# A nanobody interface with a bacterial low molecular weight phosphotyrosine protein phosphatase

Target phosphatase: MADAAPVKVLFVCTHNKWRSTTGEAVFSRVAGVSARSAGTARDARHPVTVTDIRWADLIFVMEDQHEQRLRADFGQDVTGKTLHVLDIPDDFQFMDEALMALLRERCDPLIFGAA

Starting nanobody, numbered sequentially along its chain: EVQLVESGGGVVQPGGSLRLSCAASGFTFSDHGMYWYRQAAGIERELIAAITIKGRAFYVDSVKGRFTISRDNSENTMYLQMNSLRAEDTGLYYCATYKRISRRGFEPYWGQGTLVTVSS

Folding the sequences together gives this model.
């Protein structure tokens, strides 16, 4: 029997260097979840594309500014999406223990359960 | 007050099986996703399985195919059937849930944990 389709989750920060890549790494280890990450800046490691937006079932942005940029840049493609602002400040490096704990605390209930 | 009480831990040989239970009270169980976390010595707790309010299960890759999470909303109880146990499964197993505390925030609630030891 085929498994149910994965929940597709996009993590977005500014440069796609620390926060969003940590989110992708943490949740890529979960069967049933497909995770990607991107950045809002033009010089990000992977600048967010309309393909990323359309692919996602859930979009997690780190701050209000990221939500504002996505809505400005992608308009109607974002309006129809489930988007959450995680309110995680730019205080962490890749795979920081406190960052991973915040990501799990704020994303686990949104991905795995109805809050 | 939210209460989560794990049971069913014990000592088992590699390849063996155990069934964990999590009895819940102090909230509307059927309205919350439920979670199993595991903590090995010297390591932070890690999510191993989750079950949604509609019963859809998620597993980390290391346990998928060996562990089965389930829930019984009439008994306010979540279960974890653990088969084909390995030494690396040894650890303290925690039942958990989350309650929303703000537009963007959740508060985790944990049980006391039940110890699983896989040894020859």
């Amino acid at each position: 029997m085929a498994d149910a389709a994965p929940v597709k989750v996009l993590f977005v920060c500014t440069h796609n260097k620390w926060r969003s890549t940590t989110g992708e790494a943490v949740f890529s280890r979960v069967a049933g979840v497909s995770a990607r990450s991107a950045g809002t800046a033009r010089d990000a490691r992977h600048p967010v594309t309309v393909t990323d937006i359309r692919w996602a079932d859930l979009i997690f942005v780190m701050e209000d500014q990221h939500e504002q940029r996505l809505r400005a840049d992608f308009g109607q493609d974002v309006t129809g999406k489930t988007l959450h602002v995680l309110d995680i400040p730019d205080d962490f490096q890749f795979m920081d223990e406190a960052l991973m704990a915040l990501l799990r605390e704020r994303c686990d209930p949104l991905i795995f359960g109805a809050a | 007050e939210v209460q989560l009480v794990e049971s069913g831990g014990g000592v088992v040989q590699p390849g063996g099986s155990l069934r964990l239970s999590c009895a819940a009270s102090g909230f509307t169980f059927s309205d919350h996703g439920m979670y199993w976390y595991r903590q090995a010595a010297g390591i932070e707790r890690e999510l191993i399985a989750a079950i949604t309010i509609k019963g859809r299960a998620f597993y980390v890759d290391s346990v998928k195919g060996r562990f089965t999470i389930s829930r019984d909303n009439s008994e306010n109880t979540m279960y974890l059937q653990m088969n084909s146990l390995r030494a690396e499964d040894t650890g303290l197993y925690y039942c958990a849930t989350y309650k929303r505390i703000s537009r963007r925030g959740f508060e985790p609630y944990w049980g006391q944990g039940t110890l699983v030891t896989v040894s020859s």

Every structure here, and every gain, loss or tie, is computed rather than measured.

## CDR2 and CDR3 against the target's surface

What does the replacement F58I do in the nanobody's CDR2 loop?

Result: The modelled interface deteriorates sharply against the starting design, which remains the reference. The binder's Phe58 rests against target Val7, Gly32, Val33 and Phe112, a largely nonpolar patch. With isoleucine, the nanobody cannot be placed reliably. Isoleucine is hydrophobic too, so the ring's reach and flat shape probably matter.

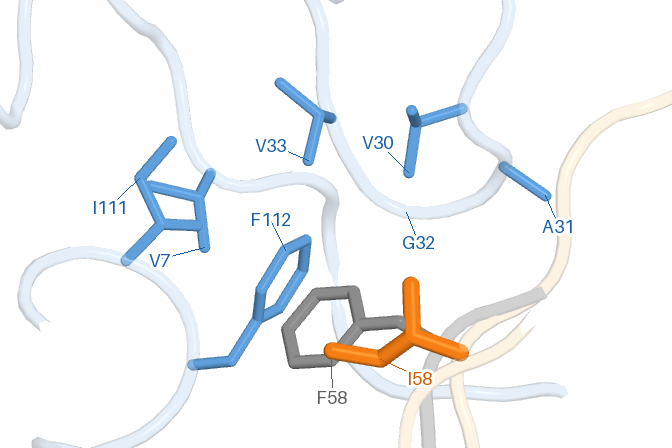
F58I beside target Val7, Gly32, Val33 and Phe112, with the old side chain gray, the new one orange and target residues blue. The close-ups each come from a single predicted structure, whose polar contacts are dashed; a bond that most other predictions lack is treated as absent in the text.

What happens when T52P in CDR2 is paired with Y98F in CDR3?

Result: The mutant comes out about level in the prediction, and neither replacement is kept. Binder position 52 trades a glancing contact with target Phe112 for packing against Gly113. Without its hydroxyl, the ring at 98 keeps target Pro109 but exchanges Asp108 for Glu105. Binder Phe58 also loses target Gly32. These shifts may simply cancel out.

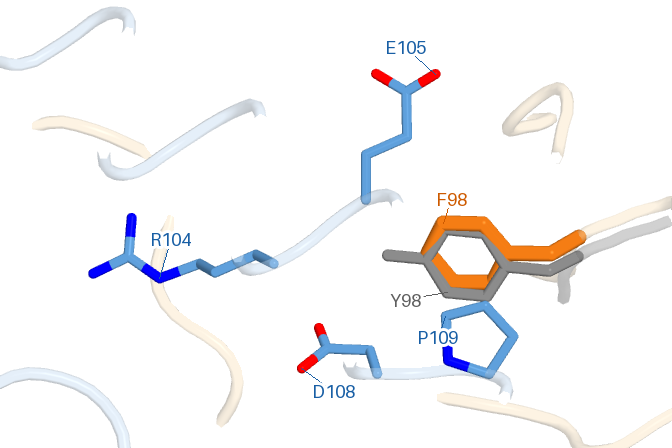
Y98F with target Arg104, Glu105, Asp108 and Pro109.

How do I53V in CDR2 and F106H in CDR3 fare together?

Result: The modelled interface improves, and this mutant becomes the reference. Binder Val53 meets target Ala115, whereas isoleucine has no lasting partner. His106 lies against target Pro109 and Leu110, just as phenylalanine does. The gain comes despite a lost salt bridge between binder Lys64 and target Asp3, and this comparison alone cannot assign it to either replacement.

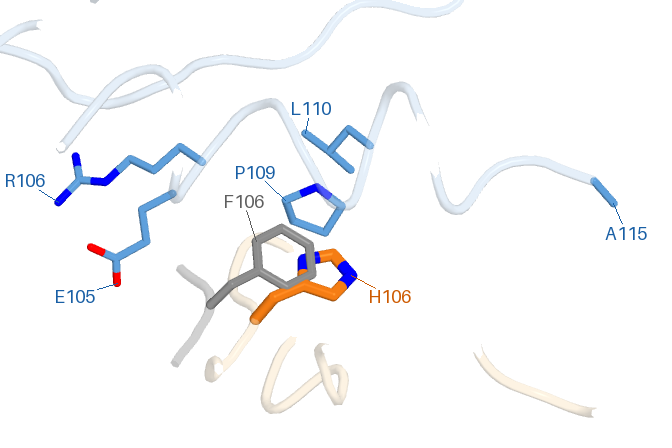
F106H with target Glu105, Arg106, Pro109, Leu110 and Ala115.

## Around the target's C-terminal end

What follows from combining Y35A in CDR1 with K54R in CDR2?

Result: The pair comes out far behind in the prediction. In the reference, binder Tyr35 hydrogen-bonds to the backbone of target Asp108 and leans on that residue and Phe112, while Lys54 touches target Ala115. The mutant has no dependable placement. Removing the tyrosine ring is a plausible cause, but its effect cannot be separated from the arginine's.

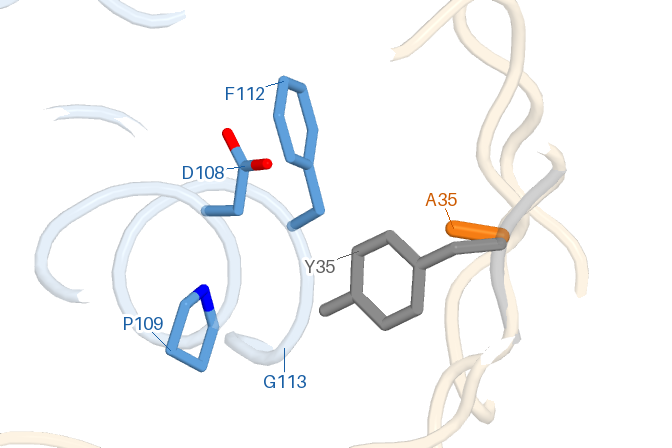
Y35A, laid onto the earlier design's pose, with target Asp108, Pro109, Phe112 and Gly113.

What if V53I returns that position to its starting residue?

Result: The modelled interface is essentially unchanged, and the reference keeps Val53. Isoleucine gives up the contact with target Ala115 at little apparent cost. Since this mutant still carries His106, the tie suggests that the earlier gain does not depend on valine.

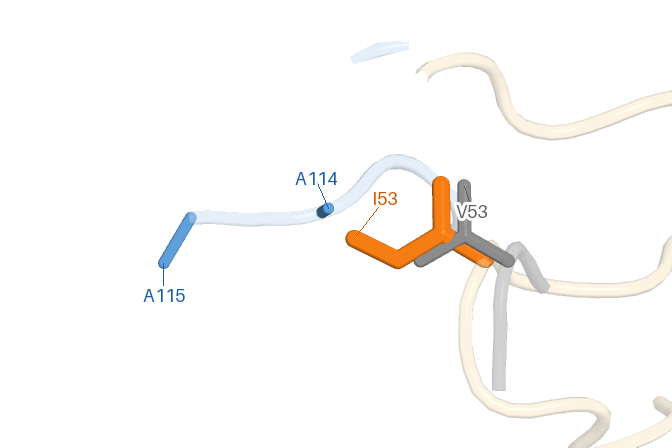
V53I near target Ala114 and Ala115.

How does the neighboring position respond to T52M?

Result: The modelled interface deteriorates badly. Binder Thr52 only grazes target Phe112 and Ala114, yet with methionine the prediction finds no convincing way to seat the nanobody. Such light contacts do not explain the loss, although there may be too little room for a longer side chain.

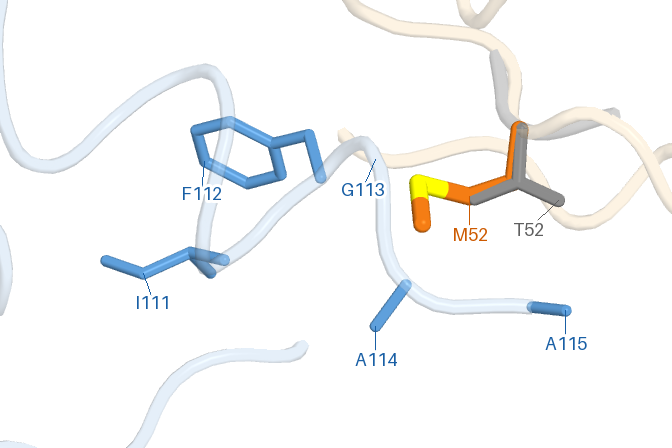
T52M, laid onto the earlier design's pose, beside target Ile111 through Ala115.

## The nonpolar patch and the acidic site

What is the joint effect of F58M and the CDR3 replacement R104N?

Result: This mutant falls far behind in the prediction. In the reference, binder Phe58 covers the nonpolar patch, while binder Arg104 forms salt bridges with target Asp64 and Asp87 and lies against Val85. Methionine lacks the ring and asparagine lacks the charge. No trustworthy complex emerges, and either change could be responsible.

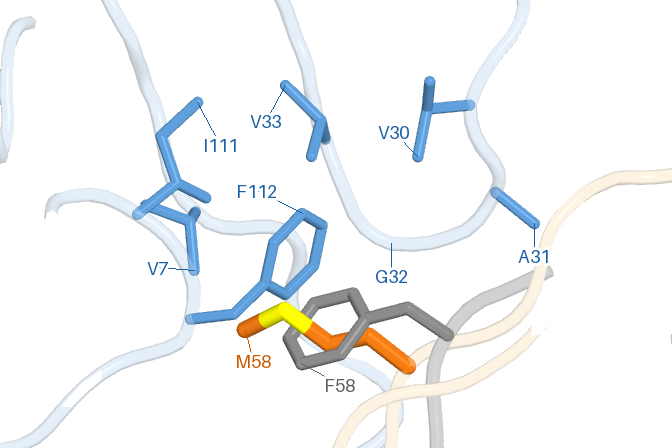
F58M among target Val7, Gly32, Val33, Ile111 and Phe112.

What does R104V do on its own?

Result: The modelled interface deteriorates steeply. Valine cannot form the salt bridges to target Asp64 and Asp87, and it only brushes Val85. With the position isolated, the likely reading is that this acidic site calls for a long, positively charged side chain.

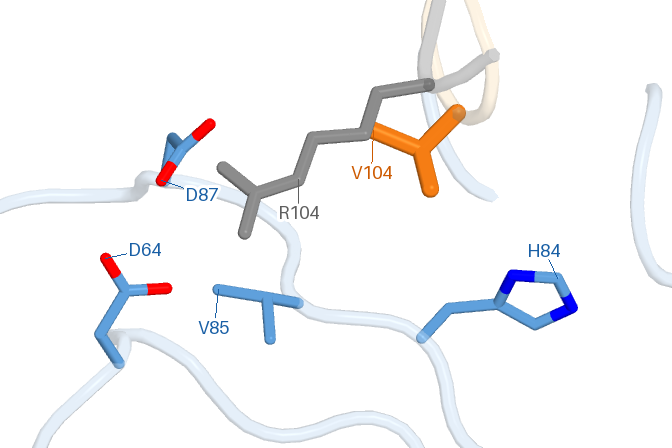
R104V with target Asp64, His84, Val85 and Asp87.

Where does F58V combined with H106K land?

Result: It comes out far behind the reference in the prediction. The binder gives up both the Phe58 ring on the nonpolar patch and the His106 ring against target Pro109 and Leu110. Short valine and flexible, charged lysine may be poor substitutes for flat surfaces, but the placement is too uncertain to show new contacts, and neither replacement is isolated.

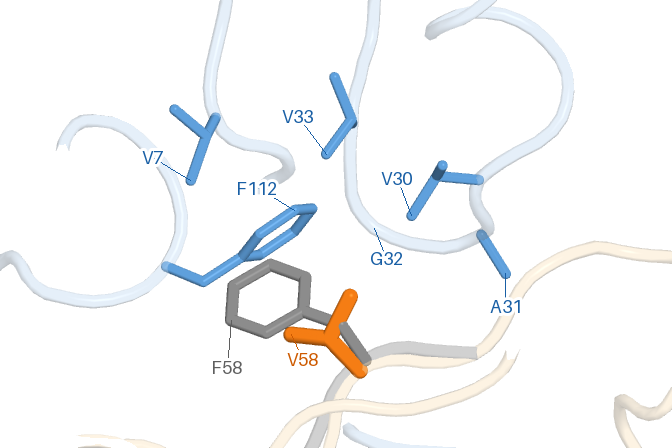
F58V, laid onto the earlier design's pose, with target Val7, Gly32, Val33 and Phe112.

What about F58Y, which adds a hydroxyl to the ring?

Result: The modelled interface deteriorates severely, leaving no reliable arrangement of the two proteins. Aromatic character alone is apparently not enough. Among target Val7, Gly32, Val33 and Phe112, the hydroxyl may lack either space or a hydrogen-bond partner.

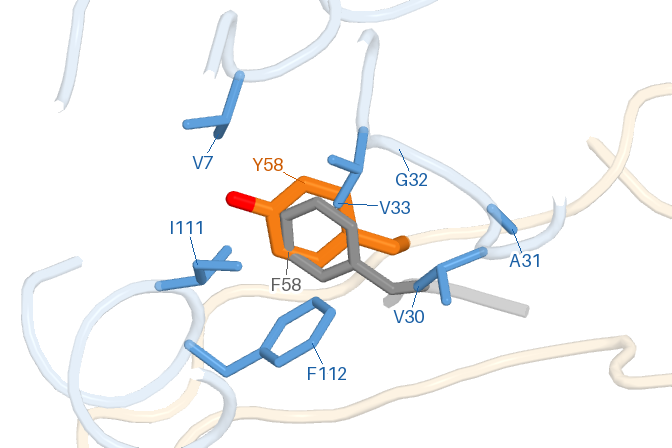
F58Y facing target Val7, Gly32, Val33, Ile111 and Phe112.

## Along CDR3 and CDR2

How do the adjacent CDR3 replacements H106F and E107K perform?

Result: The mutant comes out ahead in the prediction, and both replacements enter the reference. The restored Phe106 touches target Pro109 and Leu110, as histidine does, and binder Thr52 now settles against target Phe112. Neither glutamate nor lysine at 107 has a persistent target contact. The charge reversal might act through loop shape or longer-range electrostatics, but the contacts do not establish a cause.

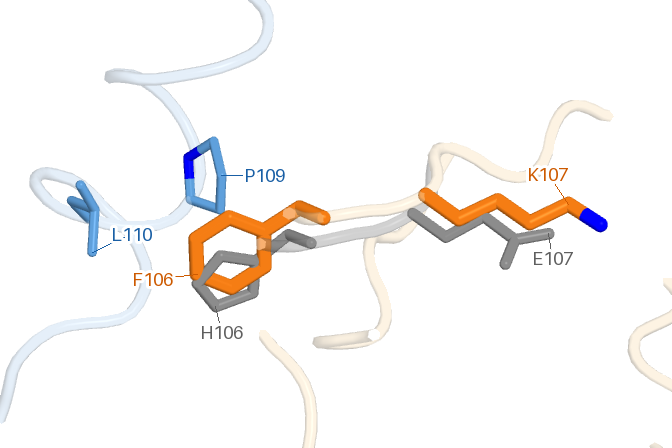
H106F and E107K with target Pro109 and Leu110.

What happens with two asparagines in CDR2, T52N and F58N?

Result: The modelled interface deteriorates greatly. Binder Thr52 and Phe58 both meet target Phe112 in the reference, and the mutant has no well-defined position on the target. A small polar amide seems ill suited to the nonpolar patch, in line with the other losses at 58, though the change at 52 may contribute.

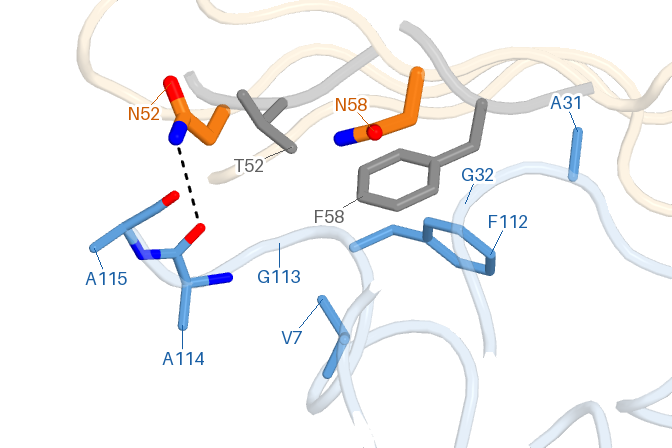
F58N and T52N with target Val7, Gly32, Phe112 and Gly113.

And R56L in CDR2 together with R104F?

Result: The prediction puts this pair far behind, with no credible binding arrangement. In the reference, binder Arg56 hydrogen-bonds to the backbone of target Ala5, and binder Arg104 pairs with target Asp64 and Asp87. Leucine and phenylalanine side chains can make none of these polar interactions, so both replacements may be costly.

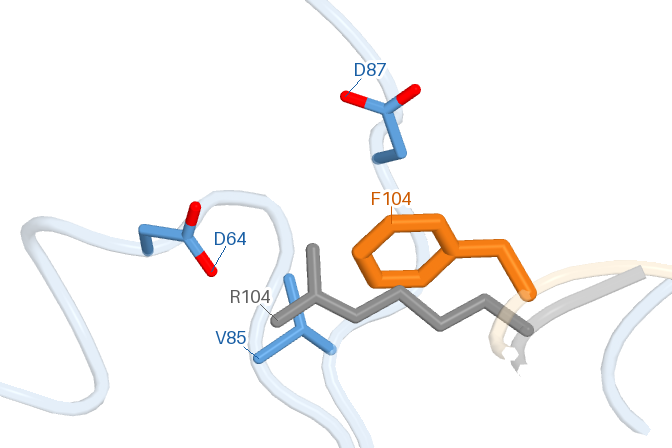
R104F beside target Asp64, Val85 and Asp87.

## Contacts near the two ends of the target chain

What does R56M do by itself?

Result: The modelled interface deteriorates heavily, and the nanobody's placement becomes uncertain. Methionine is long and flexible like arginine, but it is uncharged and its side chain cannot donate a hydrogen bond to the backbone of target Ala5. Arginine's polar tip therefore seems to be what counts.

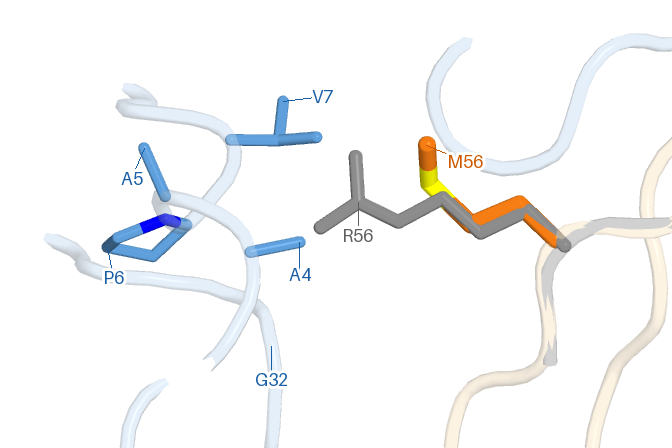
R56M near target Ala4, Ala5, Pro6, Val7 and Gly32.

How does G33A in CDR1 affect the complex?

Result: The modelled interface improves, and Ala33 joins the reference. Binder Gly33 has no consistent contact with the target, whereas alanine lightly touches target Phe112 and Gly113. The added methyl may fill a small gap, or alanine may steady the loop by restricting its backbone.

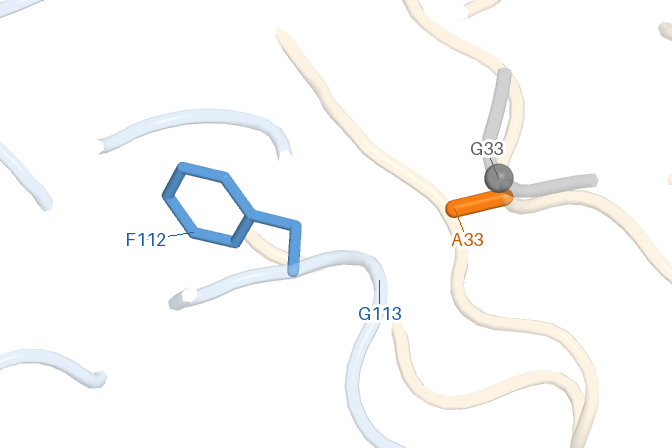
G33A next to target Phe112 and Gly113.

What does R56L do alone on this reference?

Result: It comes out far behind in the prediction. Binder Arg56 now rests against target Ala4 as well as bonding to the Ala5 backbone. Leucine preserves the Ala4 contact but loses the hydrogen bond. As with methionine, a nonpolar side chain appears unable to make up for the missing polar group.

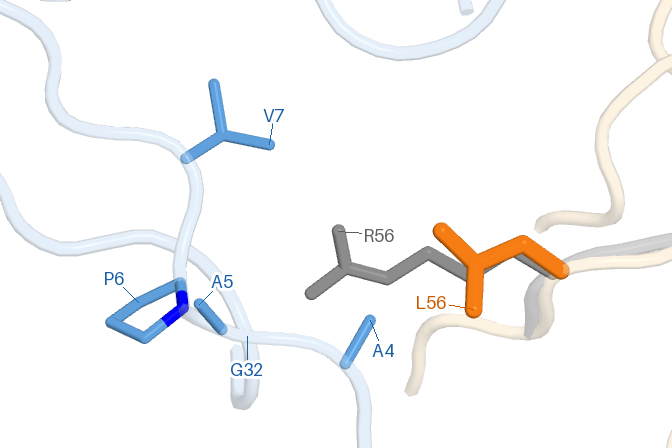
R56L with target Ala4, Ala5, Pro6, Val7 and Gly32.

## Target Ala31 and the acidic site

What comes of pairing Y59W in CDR2 with R104K?

Result: The modelled interface deteriorates, and the reference stands. Binder Trp59 retains the backbone-to-backbone hydrogen bond with target Ala31 and adds packing there, while binder Lys64 loses its own contact with Ala31. Lys104, though positive, keeps no stable hold on target Asp64, Asp87 or Val85. Arginine's longer reach and forked tip may matter, but the two replacements are not separated.

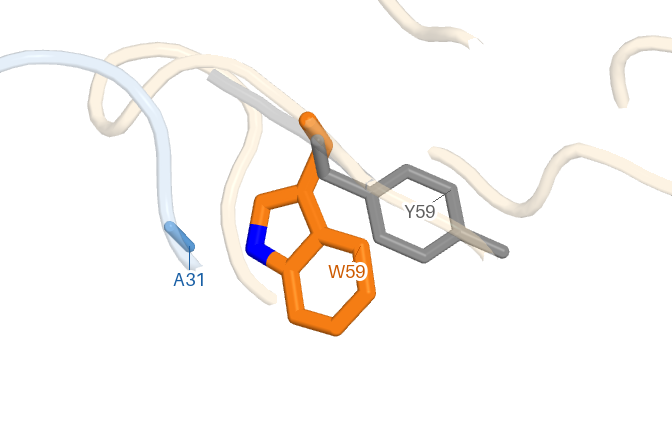
Y59W beside target Ala31.

## The interface as a whole

The best design carries G33A, I53V and E107K, with position 106 back at phenylalanine. It comes out far ahead of the start in the prediction, and its interface is modelled with confidence, including the salt bridge from binder Lys64 to target Asp3.

Its sequence: EVQLVESGGGVVQPGGSLRLSCAASGFTFSDHAMYWYRQAAGIERELIAAITVKGRAFYVDSVKGRFTISRDNSENTMYLQMNSLRAEDTGLYYCATYKRISRRGFKPYWGQGTLVTVSS

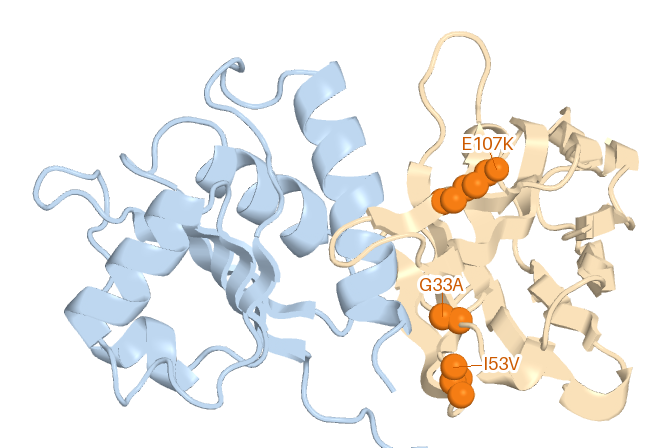
The whole final complex, with the target pale blue, the binder pale orange and the side chains that differ from the start as orange spheres.

The predictions favor a binder that surrounds target Phe112 with closely fitting side chains. Binder Phe58 is central, joined by Tyr35, Leu47 and Ala50, and both isoleucine and tyrosine at 58 fall far behind. Nearby, the best design keeps Tyr35 and Tyr37 hydrogen-bonded to target Asp108, with rings at binder positions 98 and 106 against target Pro109.

They also favor two binder arginines: Arg56 for the backbone of target Ala5, and Arg104 for target Asp64 and Asp87. Nonpolar replacements at either position are best avoided, as is methionine at 52, and lysine at 104 does not reproduce the modelled salt bridges. The predicted gains leave these anchors intact and come from the margins, through a small alanine at 33 and the pairing of Phe106 with Lys107, while position 53 accepts valine or isoleucine about equally.